Interviewer: The target is a polysaccharide deacetylase from the Bacteroidota/Chlorobiota group.

Target sequence: MINSYSNYIRLFRFPYLKEGNTQGKVDSIRQFLKEKKYKNGHVTIDASDWYIDSRLRKRLKENSDANIEGFKNFYLQHIFERATFYENLSYKMTGRHINHTLLLHHNLTAALFLDDLIQMFKEKGWNIIPAEEAYKDPIFNKSPNHAGESLIWALAKDSGDFEEILRYPAEDSRYEKNKMDHLGL

Starting binder sequence: LNLANLDPDSDDWDKLEEEFDFDGYTISQFRYFSDGAAIVIVRYKNKETGESYYELLYFLRRR

In silico complex, binder last:
Amino acid sequence: MINSYSNYIRLFRFPYLKEGNTQGKVDSIRQFLKEKKYKNGHVTIDASDWYIDSRLRKRLKENSDANIEGFKNFYLQHIFERATFYENLSYKMTGRHINHTLLLHHNLTAALFLDDLIQMFKEKGWNIIPAEEAYKDPIFNKSPNHAGESLIWALAKDSGDFEEILRYPAEDSRYEKNKMDHLGL
Amino acid sequence: LNLANLDPDSDDWDKLEEEFDFDGYTISQFRYFSDGAAIVIVRYKNKETGESYYELLYFLRRR
């Protein structure tokens, strides 16, 4: 049994701010957080785990006996590739390894594959750390022009130095659709 | 114990009852922590439809 003794951290994560955000919405959210004395629960690593989940659920609805190992392998590989992208980007920007926040969704793929995902990160030389420790990293004191996207993506976009490797939207089902189609997933 | 299947309302969570209405959602946050790891679950309940979805936050550092 895993028990928790962590300190309370006042975090707030906003949905639906990944696309079409305006400066007015960003300012309103930041003012709301200040008035409530909350830290913005910024994300550094975003991915398309929700899309992989939707494909898996569709496949199992069509054939409840379908082999899911391909979906597991894609899930693990995809999330690690995106984590590596945001780590490399943040390293280019800061000259150091930062503390990361990984955004996932509580869904079927998490129920099935999350233990394997966490084990893979550990085997690949990553540590799982407490939320309070993670948010002490000074990167989280930065105020990007966008909300709802990776903090690292937003800061890189603001700099103007990384246009050739940034994509918009930063994470979108369209990027994984063709890969999954090719693999028969 | 499969952490992804934990009920946010169970006794196994270091529960934080924070609820706010914002941008058409009721947003609730729950915490679970063990052995230097922390999982934060965020529930977004759409006030118009009554539907909920959940995000998980993990915290990592490259060694």

Designer: All structures and effects on binding here are computed predictions, presumably reasonable but not measured.

Interviewer: Does the first mutation, Ala4→His in a binder loop, sacrifice binding strength?

Designer: No, predicted strength is preserved. Ala4 only grazes the target's Ala110 and Ala111, and histidine finds no lasting partner. The binder shifts, and its Leu16 and Glu18 lose contacts. The parent sequence, meaning the best so far, stays unchanged.

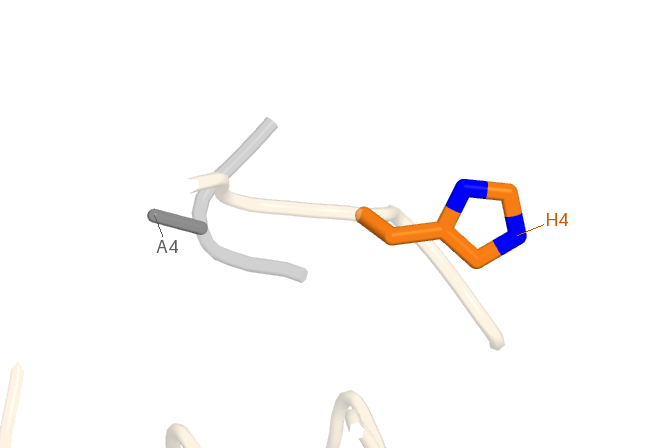
Ala4→His, with the old binder overlaid on the new pose, the old side chain gray and the new orange; target residues, blue elsewhere, are too distant to draw. Only one of the repeated predictions is pictured each time, with dashes for its possible hydrogen bonds; the text goes by what most predictions agree on, which may be fewer bonds.

Interviewer: Would Ile27→Trp with Arg31→Lys, both in strand 2, mature affinity?

Designer: No, predicted affinity stays flat, and neither is kept. Tryptophan rests against the target's Phe12 as isoleucine does, while position 31 trades a hydrogen bond to the backbone of target Ile9 for one to that of Asn7.

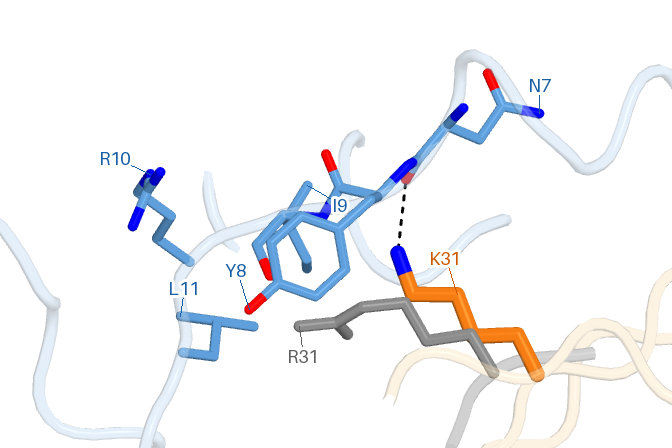
Arg31→Lys beside target residues Asn7 to Leu11.

Interviewer: Is the Phe59→Ala variant, altered in strand 4, tighter or looser than the parent sequence?

Designer: Neither; modelled affinity matches, and Phe59 stays. Alanine gives up the target's Thr101, Ala131, Ala134 and Tyr135 but retains the backbone hydrogen bond with Ile129. The binder's Leu57 picks up target Thr101 and Tyr135, which may compensate.

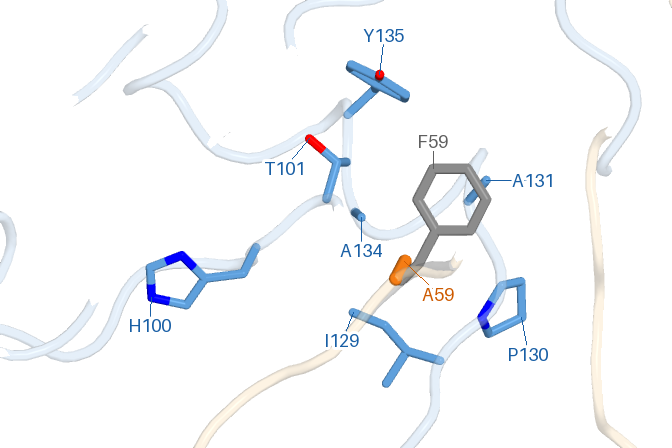
Phe59→Ala among the target's Thr101, Ile129, Ala131, Ala134 and Tyr135.

Interviewer: Is Tyr44→Gly, in strand 3, likely to make the binder stickier?

Designer: No, it is predicted to be less sticky and is dropped. Tyr44 lies against the target's Arg13 and Pro15 and hydrogen-bonds to the Arg13 backbone. The variant cannot be placed reliably. Glycine presumably forfeits those contacts, and its flexibility may loosen the strand.

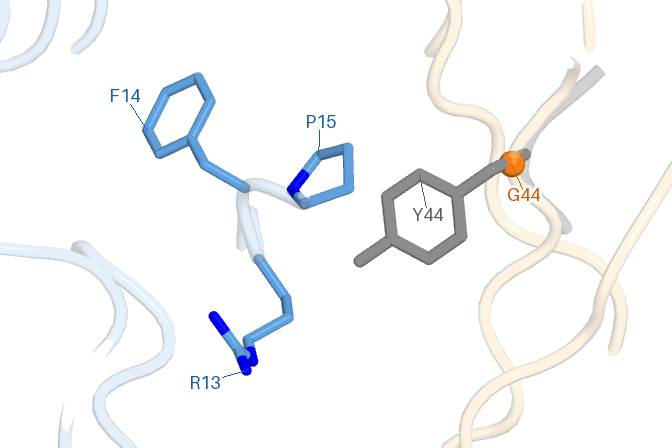
Tyr44→Gly overlaid on the earlier pose, near the target's Arg13, Phe14 and Pro15.

Interviewer: What impact does Val42→Phe, in the same strand, have on binding strength?

Designer: Predicted strength increases. Valine has no persistent contact, whereas phenylalanine reaches the target's Leu11 and Arg13, probably covering nonpolar surface that valine is too short to bury. Elsewhere, binder Asp23 gains a salt bridge to target Lys18, though binder Tyr54 loses a backbone hydrogen bond. Phe42 joins the parent sequence.

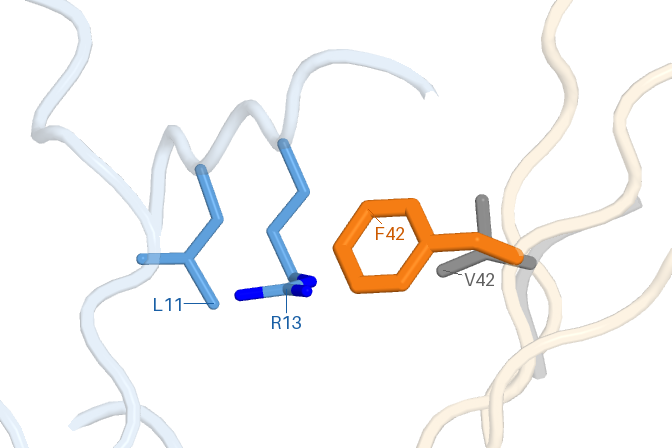
Val42→Phe with the target's Leu11 and Arg13.

Interviewer: Does binding rise after Leu6→Tyr in a loop and Tyr25→Asp in strand 2?

Designer: No, predicted binding falls sharply, so both are discarded. Leu6 touches the target's His106 and hydrogen-bonds to it through its own backbone, while Tyr25 leans on target Lys18. The variant has no dependable pose. Crowding at position 6 or losing the ring at 25 could be responsible, but this round cannot separate them.

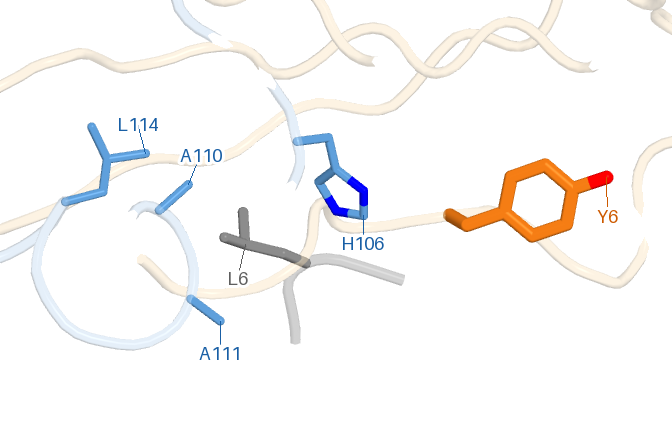
Leu6→Tyr overlaid on the earlier pose, with the target's His106, Ala110, Ala111 and Leu114.

Interviewer: Does Phe22→Asp, in strand 1, sacrifice binding strength?

Designer: Yes, a great deal of predicted strength is lost. The ring nestles among the target's Phe14, Pro15, Lys18, Lys25, Val26 and Ile29. Aspartate holds none of them, and the binder shifts. Despite its lysines, this patch appears to need a hydrophobic group, and burying a short carboxylate is costly. Phe22 stays.

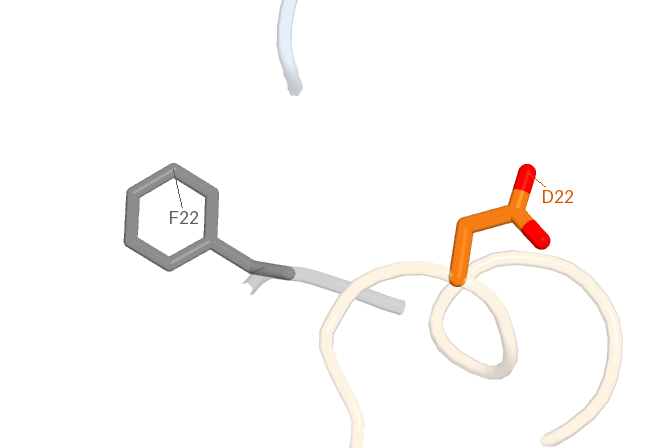
Phe22→Asp, with the old binder overlaid on the new pose and no target residue near enough to draw.

Interviewer: Would Phe33→Val, in strand 2, count as affinity-maturing?

Designer: No, computed affinity stays flat. Phenylalanine touches the target's Pro130, while valine makes no stable contact, suggesting that this interaction contributes little. The parent sequence keeps Phe33.

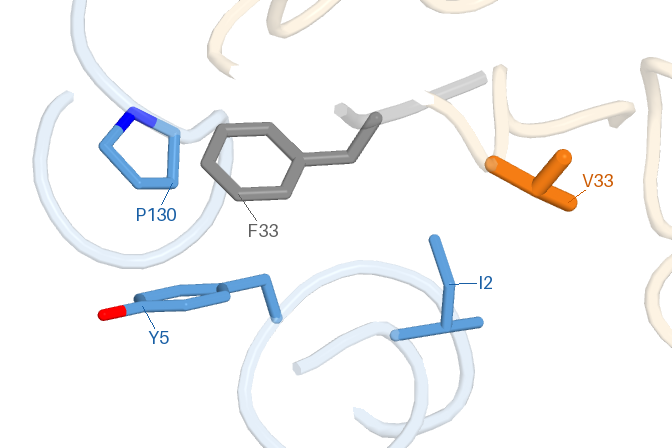
Phe33→Val near the target's Ile2, Tyr5 and Pro130.

Interviewer: With Phe20→Ile in strand 1 and Ala38→Ser in strand 3, is the binder tighter or looser?

Designer: Tighter, by prediction, and both are carried forward. Isoleucine keeps the target's aromatic Phe12, Phe32 and Tyr38 while losing Leu33. The binder's Ala38 only skims target residues Ile128 to Pro130, whereas serine sits against Pro130 and hydrogen-bonds to the Ala131 backbone. Binder Glu18 also gains a salt bridge with target Lys36. Either mutation, or both, may supply the benefit.

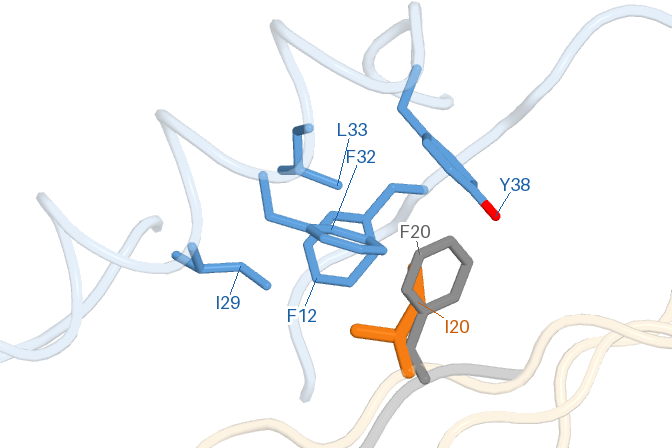
Phe20→Ile among the target's Phe12, Ile29, Phe32, Leu33 and Tyr38.

Interviewer: Is the loop mutation Leu6→Val likely to make the binder stickier?

Designer: No, binding is expected to be unchanged, and Leu6 stays. Leucine reaches the target's Ala110, Ala111 and Leu114, and its backbone bonds to His106. The shorter valine simply rests on His106, so those leucine contacts seem dispensable.

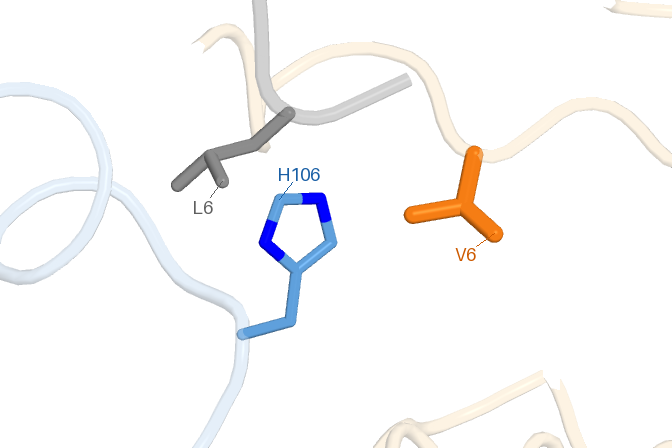
Leu6→Val beside the target's His106, with the old binder overlaid on the new pose.

Interviewer: How does Tyr54→Leu, in strand 4, affect binding strength?

Designer: Modelled strength is unaffected. Either side chain lies against the target's His106, so an aromatic ring appears unnecessary there. The binder's N-terminal leucines lose some contacts, and the mutation is not kept.

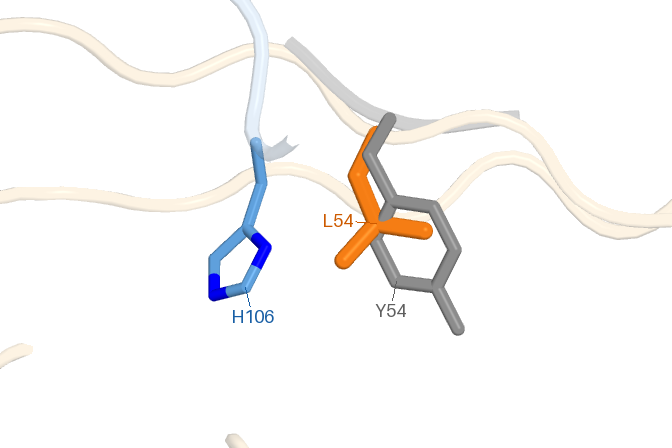
Tyr54→Leu next to the target's His106.

Interviewer: Does binding rise after the loop mutations Glu18→Arg and Arg63→Ile?

Designer: No, it is predicted to fall, and both are dropped. Glu18 forms salt bridges with the target's Arg10 and Lys36 and a hydrogen bond with Tyr38; arginine merely touches target Tyr8. Ile63 preserves the backbone bond to target Gly125. Reversing the charge beside a positive patch is the likelier cause, though it is not isolated.

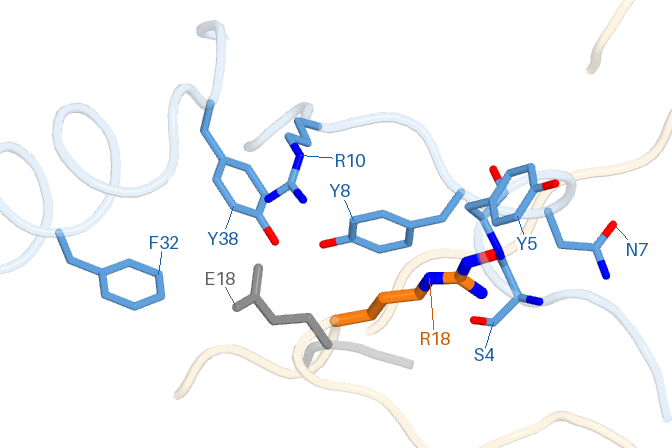
Glu18→Arg with the target's Tyr8, Arg10, Phe32 and Tyr38.

Interviewer: Does Tyr58→Val, in strand 4, sacrifice binding strength?

Designer: No, predicted strength improves, and Val58 enters the parent sequence. It retains the backbone pairing and packing with the target's Leu102 but gives up Ile118 and Ile128. Meanwhile, binder Leu56 gains target His105 and Leu114. Valine favors strands and may let its neighbors settle closer, but its own contacts do not explain the gain.

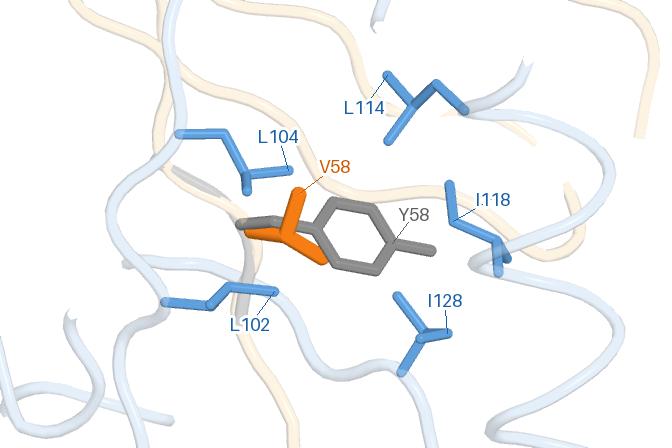
Tyr58→Val among the target's Leu102, Leu104, Leu114, Ile118 and Ile128.

Interviewer: Would Glu18→Arg mature affinity when paired with Arg62→Ile in strand 4?

Designer: No, the pair erodes predicted affinity and is set aside. Ile62 keeps arginine's contacts with the target's Glu87, His97 and Trp126. Arg18 loses glutamate's salt bridges and puts a positive charge near target Lys36. Both rounds containing Glu18→Arg fare worse, which strengthens the suspicion against it without proving it.

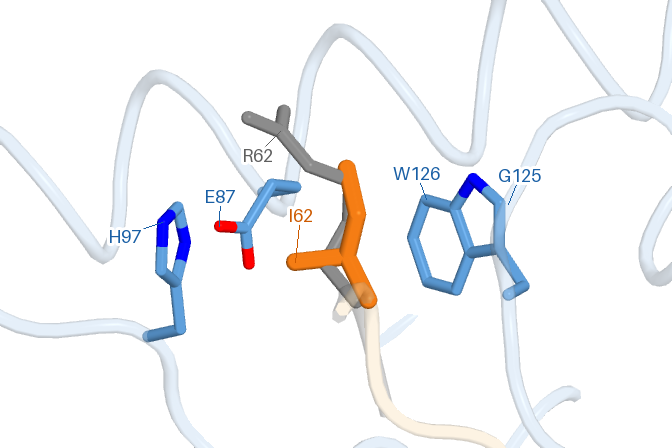
Arg62→Ile with the target's Glu87, His97, Gly125 and Trp126.

Interviewer: Is a variant with Phe42→Tyr in strand 3 and Glu55→Ile in strand 4 tighter or looser?

Designer: Neither; computed affinity matches the parent sequence, which stands. Tyrosine still meets the target's Arg13 and hydrogen-bonds to the Leu11 backbone. Ile55 touches target Arg13 and Leu103, shedding both a salt bridge with Arg13 and a likely repulsion from Glu149. These effects may cancel.

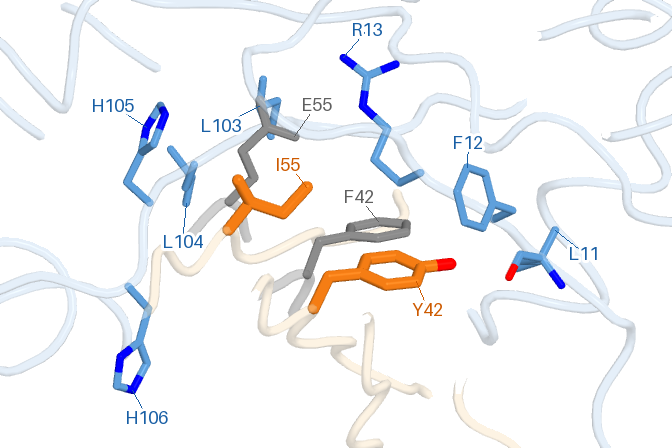
Glu55→Ile and Phe42→Tyr beside target residues Leu11 to Arg13 and Leu103 to His106.

Interviewer: Which variant ranks highest overall?

Designer: The one combining Phe20→Ile, Ala38→Ser, Val42→Phe and Tyr58→Val, predicted to bind far better than the start.

Its sequence: LNLANLDPDSDDWDKLEEEIDFDGYTISQFRYFSDGASIVIFRYKNKETGESYYELLVFLRRR

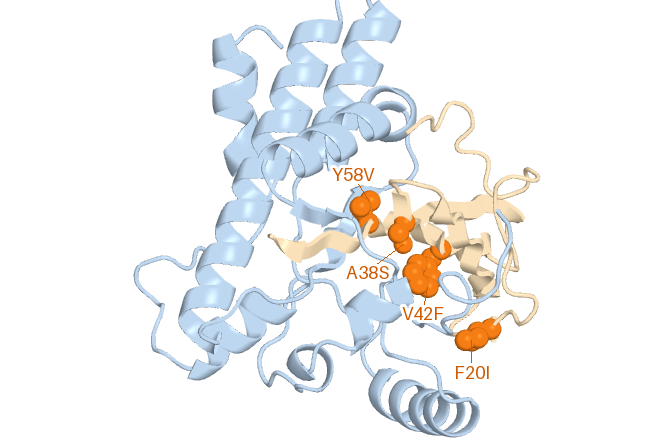
The whole final complex, with the target pale blue, the binder pale orange and side chains that differ from the start as orange spheres.

Interviewer: What does this target want from a binder?

Designer: The predictions favor a strand whose backbone, at binder positions 56 and 58 to 61, pairs with the target's Leu104, Leu102, Ile129, His100 and Asn127. Bulk there seems less important: valine outranks tyrosine at 58, and alanine is tolerated at 59.

Elsewhere on the binder, they favor phenylalanine at 22 for the patch around target Phe14 and Ile29, and aromatic rings at 42 and 44 along target Leu11 to Pro15. Hydrophobic Ile20 and hydrogen-bonding Ser38 are favored as a pair, and an acidic residue at 18 appears to suit target Arg10 and Lys36.

They argue against aspartate at 22, glycine at 44, Tyr6 combined with Asp25, and probably a positive charge at 18.